Student: The target is a ubiquitin-like domain-containing protein from Myrtoideae: MAAPITSIGTERIDVRVRGQDDRILYFKINRTARLSRLFNIYCERRQLDVQTVQFLYEGNRITGNQTPQALGLEDGAELCAFVHQTGGGRQQHGHPISR

The starting antibody Fv is: VH: EVQLVESGGGLVQPGGSLRLSCAASGFTLSDYEMHWVRQAPGKGLEWVAATVPSAGSTTYADSVKGRFTISADTSKNTAYLQMNSLRAEDTAVYYCARRSLDVDDEGPYWGQGTLVTVSS VL: DIQMTQSPSSLSASVGDRVTITCRASQSVSSYLAWYQQKPGKAPKLLIYSASTLQSGVPSRFSGSRSGTDFTLTISSLQPEDFATYYCQQYLDLWTFGQGTKVEIK

A model of the two together, with the target as the first chain:
Amino acid sequence: MAAPITSIGTERIDVRVRGQDDRILYFKINRTARLSRLFNIYCERRQLDVQTVQFLYEGNRITGNQTPQALGLEDGAELCAFVHQTGGGRQQHGHPISR
Amino acid sequence: EVQLVESGGGLVQPGGSLRLSCAASGFTLSDYEMHWVRQAPGKGLEWVAATVPSAGSTTYADSVKGRFTISADTSKNTAYLQMNSLRAEDTAVYYCARRSLDVDDEGPYWGQGTLVTVSS
Amino acid sequence: DIQMTQSPSSLSASVGDRVTITCRASQSVSSYLAWYQQKPGKAPKLLIYSASTLQSGVPSRFSGSRSGTDFTLTISSLQPEDFATYYCQQYLDLWTFGQGTKVEIK
């Protein structure tokens, strides 16, 4: 996996996050870092409140306390982000809900 | 040592085309987001385009959409800006820059720029 | 788009003066804000990134700070080589720049 020094080493992986509108953001993160770091940056870039967003990996909800290592994420892993609405909840889908 | 070296600027007539190159050394291009930023004579800085070379994704400023194409060749560790249908207002120094994809921030790194002059 | 409002557009100062330049983001950029110095005919030189982190090789008279969406570049004691144009930039999402502040000798 790539590392921050000349992209050599195995401690960092590429992770992409797909939003409901199919916009994809790309990140590198240390395998041992908490995913909350990635989730916070993703939400800042998308101007979302992180408390309203569900993150999924292969259809399963993941949380900010988990790490790529603990989840077994491989280089190039794709996460999905869905905005949770209070009026009935949003369903997890592999495609944009609206817009 | 990290370096970004832009080339391919020059004098071109309106409606013409140029291709700029941004040769990277000291790092692997596919690990970064690559950007072009321009500065017209006596003016401020204007973002032009970005690409994530590992994914091939691209984003453009409205002022250049449909006329400019950003790309990268990871085997040559080089990013490109193809500029078509050039206008006088495209006259500027064009800088390439990299941005880390890493959640651990490091500031943007800039090349030295290449001048593009669009004049009849 | 995240708009960066930089002020002042220009200022005149003497060697030894304390100089302050401000930049306001139209929405949160977290700490993803950079400050640049640019001299005529040269590329922008990175001074500060991550709002307050001094780039290696930059004199300690330069400092950056953040309060919410308001960012400040301070030169504690202006030197002759500091007469230049300064830009702020957010790099959280896409890139946008302040309009610049020209610092001139009085």

All structures and changes in binding here are predictions, not measurements.

The first step pairs L:Y32->K with L:D93->Y, numbering sequentially along each chain, with H: for heavy, L: for light and no prefix for the target. L:Y32 grazes I41 and E44, while L:D93 forms salt bridges with R23 and R45. Is predicted binding diminished?

Tutor: Yes, it is diminished, so the starting design remains our baseline. L:K32 only brushes I41, and L:Y93 hydrogen-bonds to R23 and rests against R45. The pose shifts, and H:D104 loses its salt bridge to R12. Losing charge pairs with target arginines probably hurts, but neither substitution can be blamed alone.

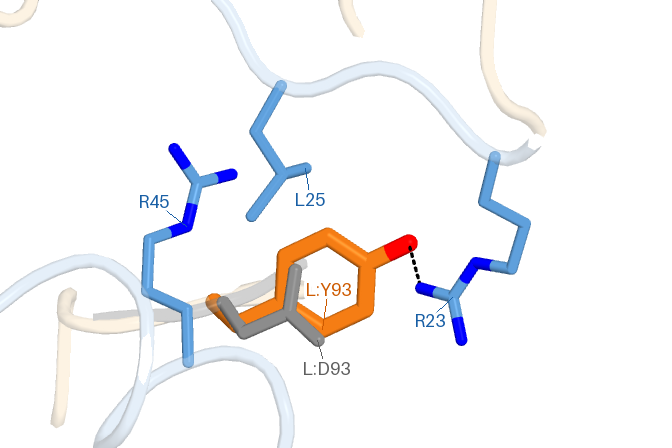
L:D93->Y beside R23, L25 and R45, with the old side chain gray, the new one orange and target residues blue. Here and below, any dashes link polar atoms that lie close in one sampled model; only those that persist from model to model count as bonds in the text.

Student: L:S28 makes only glancing contact with Q47. Would L:S28->T be expected to hurt the antibody's grip?

Tutor: No, predicted binding holds about steady, and the baseline stays. The pose shifts, but threonine skims that loop residue much as serine does, so its extra methyl group seems to add little.

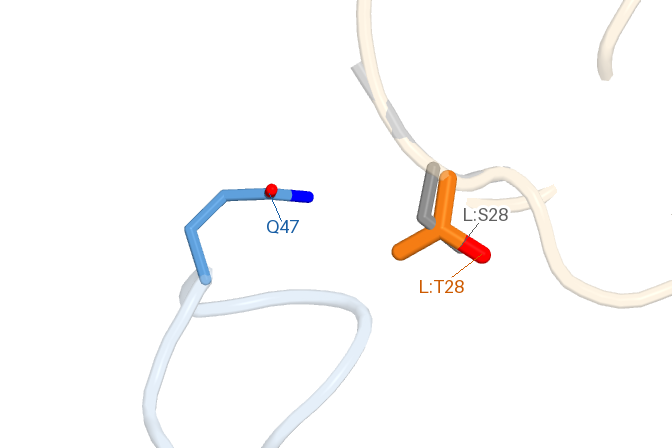
L:S28->T beside the target's Q47.

Student: H:L101, in CDR-H3, lies against Y26 and F27 and shares a backbone hydrogen bond with K28. Describe how H:L101->R is predicted to bind compared with the baseline.

Tutor: It is predicted to bind more tightly and becomes the baseline. The pose shifts, and arginine keeps those contacts while adding packing against K28 and a salt bridge to D14. Its long stem apparently does leucine's job along the target strand, and pairing its tip with D14 seems to outweigh the nearby positive charge of K28.

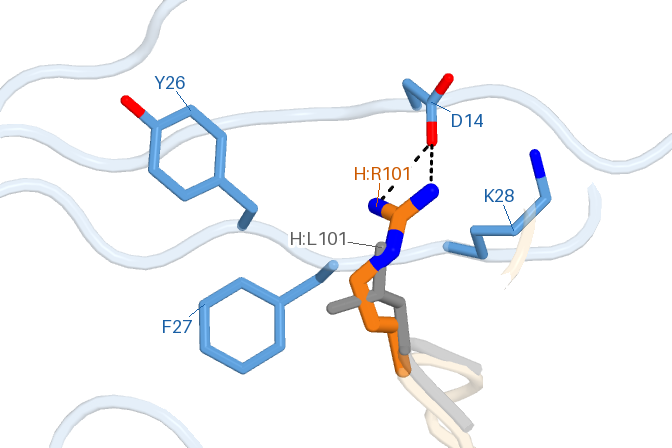
H:L101->R among the target's D14, Y26, F27 and K28.

Student: H:S57, in CDR-H2, now rests against Y26. Does H:S57->R diminish modelled binding?

Tutor: Yes, it does, so serine stays. Arginine still lies against Y26, but gains no charged partner, and L:L92 loses its packing against E44. A long, positive side chain may be costly to accommodate here.

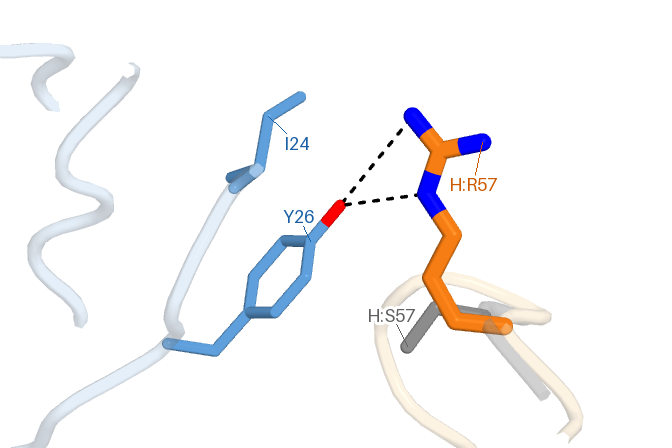
H:S57->R near the target's I24 and Y26.

Student: L:Y32, in CDR-L1, only grazes I41 and E44. Would L:Y32->L loosen the predicted grip?

Tutor: Yes, computed binding is far weaker, and the substitution is dropped. Leucine brushes I41 and no longer reaches E44. Perhaps this face of the target helix favors a large ring with a polar group, though so small a contact change hardly explains so large a loss.

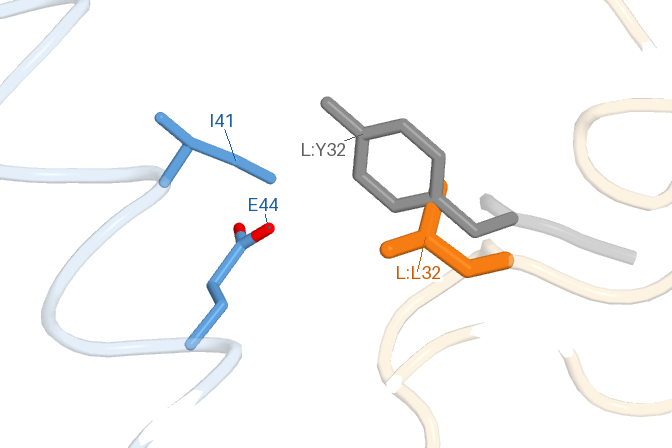
L:Y32->L beside the target's I41 and E44.

Student: H:R101 pairs with D14 and lies along Y26, F27 and K28. How does predicted binding for H:R101->V compare with the baseline?

Tutor: It comes out much weaker, so arginine stays. Valine preserves the packing and the backbone hydrogen bond to K28, but has no salt bridge to D14. Since leucine also lacks that bridge and also trails arginine, the charge pair looks like the important difference.

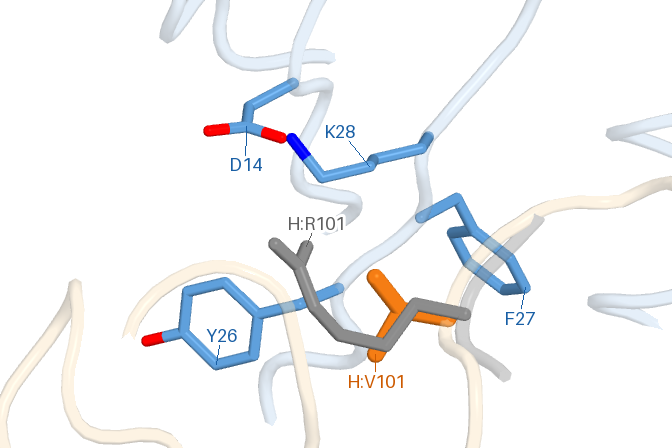
H:R101->V among the target's D14, Y26, F27 and K28.

Student: H:S57->F replaces the serine resting against Y26 with an aromatic residue. Is binding expected to diminish?

Tutor: Yes, it is predicted to fall, and the baseline is unchanged. Phenylalanine also sits against Y26, so the contacts leave the loss unexplained. Placing one ring beside another is no guarantee of a gain.

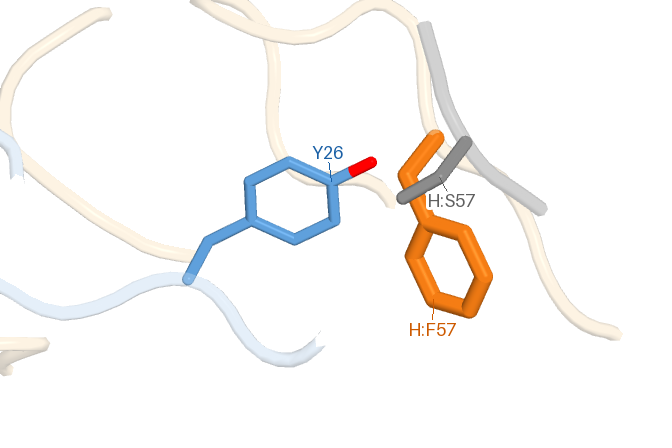
H:S57->F beside the target's Y26.

Student: H:R99 sits near the like-charged R45, while H:R101 bridges to D14 and lines the strand from Y26 to K28. Would H:R99->S together with H:R101->K hurt the modelled grip?

Tutor: Yes, predicted binding weakens greatly, and neither is kept. The variant cannot be placed reliably on the target, so its contacts are unknown. Removing a repulsion and conserving a charge may sound harmless, but this step cannot tell us which substitution does the damage, or whether both do.

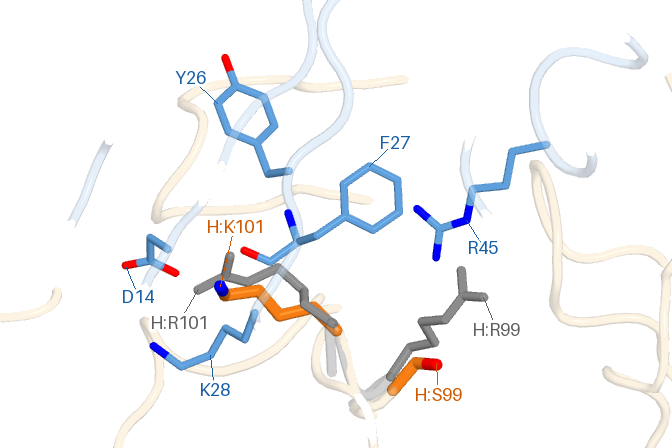
H:R101->K and H:R99->S laid onto the earlier design's pose, with the target's D14, Y26, F27, K28 and R45.

Student: H:V52 leans on Y26. Describe the expected binding of H:V52->P relative to the baseline.

Tutor: It is expected to bind far more weakly, so valine stays. Proline makes no lasting contact with the target, and H:A55 also loses its packing against Y26. Proline restricts the backbone and lacks an amide hydrogen, so it may distort the part of CDR-H2 that cradles this ring.

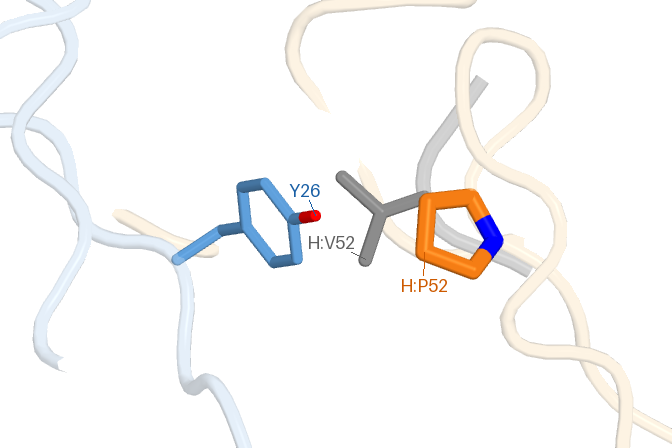
H:V52->P beside the target's Y26.

Student: H:E33, in CDR-H1, forms a salt bridge with R45. Is computed binding diminished in the H:E33->Y variant?

Tutor: Yes, it is, and glutamate stays. In a shifted pose, tyrosine hydrogen-bonds to R45 and the backbone of Y26. H:R101 gains a hydrogen bond to the F27 backbone but loses its packing against Y26. The new bonds apparently fail to repay the lost charge pair and packing.

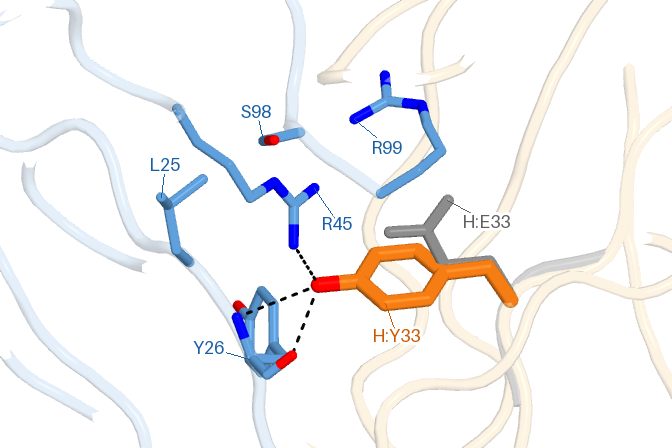
H:E33->Y with the old binder laid onto the new pose, near target residues including L25, Y26 and R45.

Student: H:E33->R reverses the charge of that same partner of R45. Would it hurt the predicted grip?

Tutor: Yes, modelled binding weakens, so the baseline stands. The salt bridge gives way to two positive charges close together. Both substitutions at this position suggest that R45 is best met by an acid.

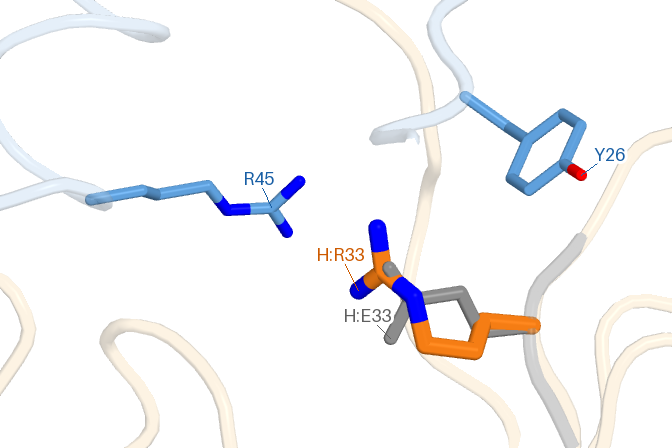
H:E33->R near the target's Y26 and R45.

Student: L:Y32->W enlarges the ring that skims I41 and E44. How is it predicted to bind against the baseline?

Tutor: More tightly, by prediction, and it joins H:R101 in the baseline. Tryptophan settles against I41 and hydrogen-bonds to E44. Its broad ring and NH donor probably suit this stretch of helix, where a hydrophobic side chain sits beside an acidic one.

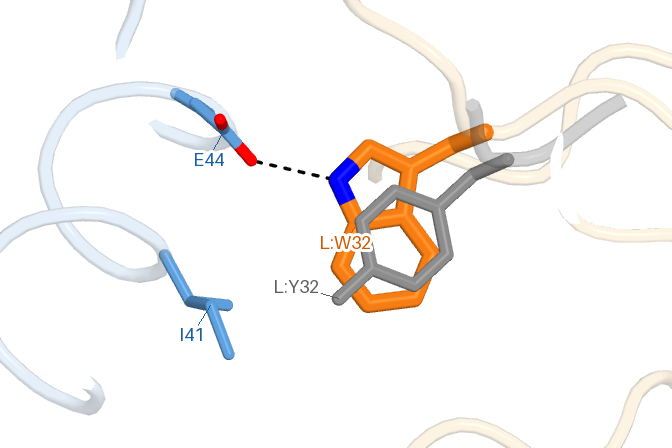
L:Y32->W beside the target's I41 and E44.

Student: H:D31 lies against K28 and forms a salt bridge with it. Does H:D31->Y diminish predicted binding?

Tutor: Yes, it does, so aspartate stays. Tyrosine keeps the packing against K28 but loses the salt bridge, which suggests that touching this lysine is worth less without the opposite charge.

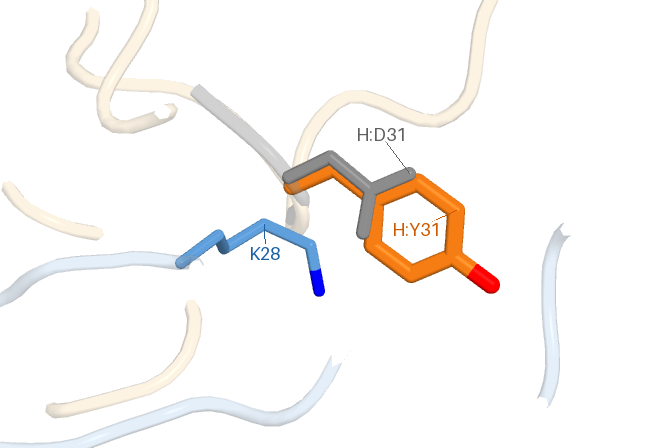
H:D31->Y beside the target's K28.

Student: In this baseline, H:S57 just brushes Y26, and H:D102 sits against R12 in a salt bridge. Would H:S57->G with H:D102->S be expected to hurt the grip?

Tutor: Yes, predicted binding weakens, and both are dropped. Glycine has no persistent target contact, while H:S102 makes only a hydrogen bond to R12. Losing the charge pair is a plausible cause, though glycine may also loosen CDR-H2, and the effects cannot be separated.

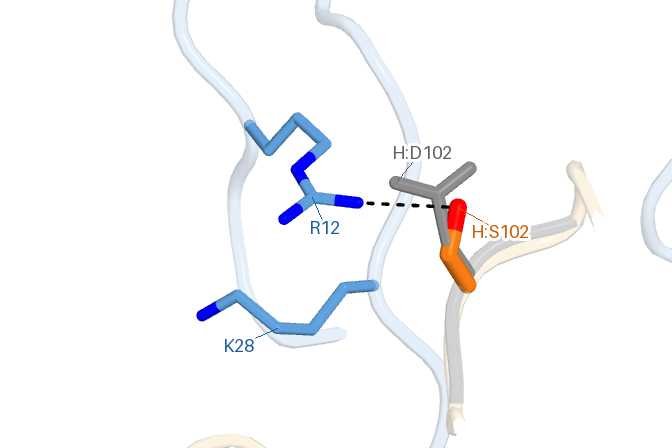
H:D102->S near the target's R12 and K28.

Student: L:S30 and L:W32 both hydrogen-bond to E44, with the serine also resting against E44 and the tryptophan against I41. Describe the predicted binding of L:S30->A plus L:W32->F compared with the baseline.

Tutor: It is predicted to be far weaker, so neither is kept. Alanine touches E44, and phenylalanine lies against I41, E44 and R45, but both hydrogen bonds vanish. L:L92 also loses its packing against E44, while L:S28 gains a hydrogen bond to Q47. Surrounding a carboxylate with nonpolar groups while removing its donors is probably costly, though each substitution's share is unknown.

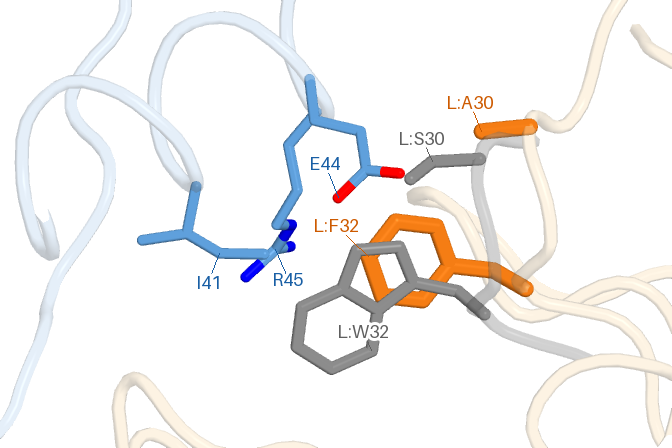
L:W32->F and L:S30->A near the target's I41, E44 and R45.

Student: L:Q27 scarcely reaches Q47. Is modelled binding diminished with L:Q27->R?

Tutor: Yes, it is diminished, and glutamine stays. Arginine makes fuller contact with Q47, so the contacts offer no clear reason for the decline.

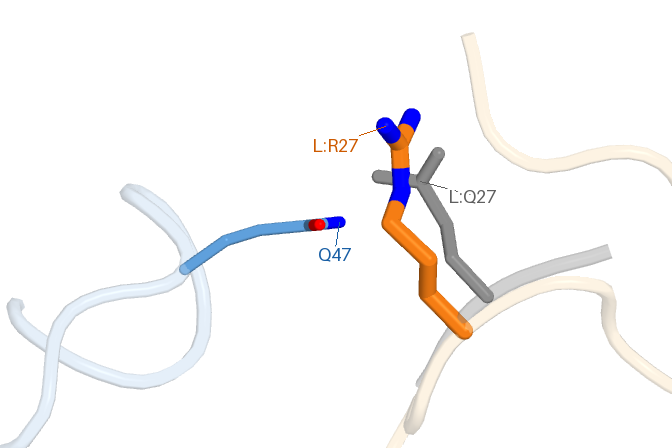
L:Q27->R beside the target's Q47.

Student: L:S28 now hydrogen-bonds to Q47 through its backbone. Would L:S28->Y hurt the computed grip?

Tutor: No, binding is expected to stay about level, and the baseline keeps serine. Tyrosine makes the same backbone bond. As with threonine, the identity of the side chain seems to matter little here.

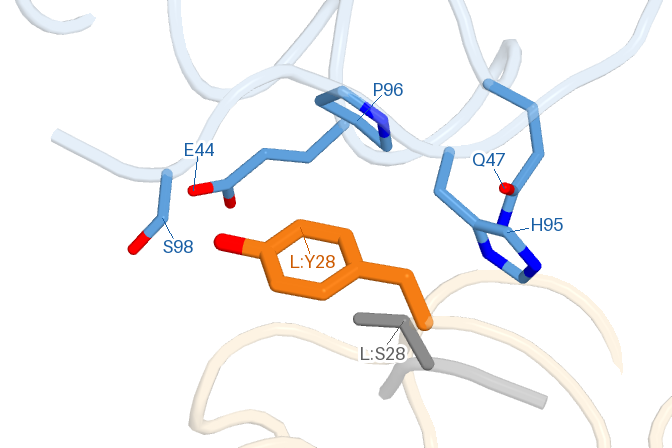
L:S28->Y with the target's E44, Q47, H95, P96 and S98.

Student: H:S54 has no stable contact with the target, and H:S57 only grazes Y26. How is H:S54->I with H:S57->D predicted to bind compared with the baseline?

Tutor: It is predicted to bind more tightly, and both are carried forward. Isoleucine rests against D14, while aspartate lies against Y26 and hydrogen-bonds to it. A short hydrogen-bond acceptor may suit that tyrosine better than arginine or phenylalanine does, and isoleucine adds contact surface, but the gain can only be assigned to the pair.

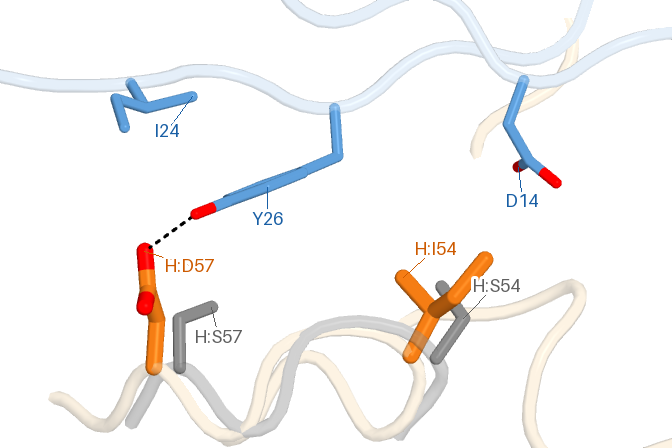
H:S57->D and H:S54->I near the target's D14, I24 and Y26.

Student: Which design is best overall?

Tutor: The one carrying H:S54->I, H:S57->D, H:L101->R and L:Y32->W. It is predicted to bind far better than the starting design, with a confidently modelled interface. Its sequence is: VH: EVQLVESGGGLVQPGGSLRLSCAASGFTLSDYEMHWVRQAPGKGLEWVAATVPIAGDTTYADSVKGRFTISADTSKNTAYLQMNSLRAEDTAVYYCARRSRDVDDEGPYWGQGTLVTVSS VL: DIQMTQSPSSLSASVGDRVTITCRASQSVSSWLAWYQQKPGKAPKLLIYSASTLQSGVPSRFSGSRSGTDFTLTISSLQPEDFATYYCQQYLDLWTFGQGTKVEIK

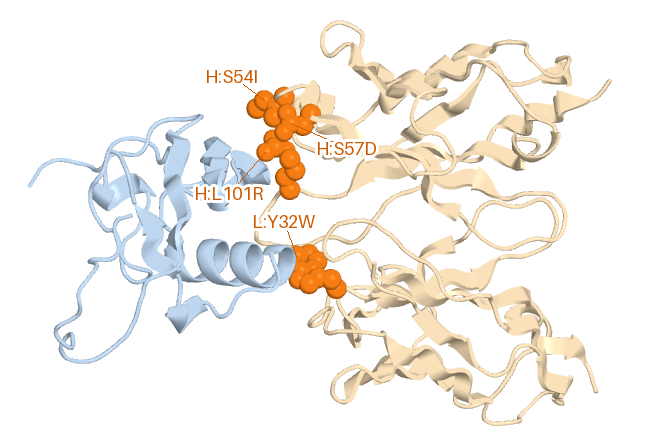
The whole final complex, with the target pale blue, the binder pale orange and side chains that differ from the start as orange spheres.

Student: What does this target want from a binder?

Tutor: The predictions favor acids facing its basic residues: H:D31 at K28, H:E33 at R45 and, on evidence from paired substitutions, H:D102 at R12 and L:D93 at R23 and R45. The acidic D14 favors arginine at H:101, which also lies along the strand and bonds to the K28 backbone. Around Y26 and D14, they favor keeping H:V52 and adding H:I54 with H:D57.

On the helix, they favor a large aromatic donor, L:W32, covering I41 and sharing E44 with L:S30. H:V103 against I29, L38 and I41, H:D104 paired with R12 and R37, and L:L92 against E44 and R45 also carry the modelled interface, though no step varies them. L:S28 tolerates threonine or tyrosine without benefit.

The predictions argue against removing salt bridges, stripping E44 of its donors, and placing proline at H:52, leucine at L:32, arginine at L:27, or arginine or phenylalanine at H:57.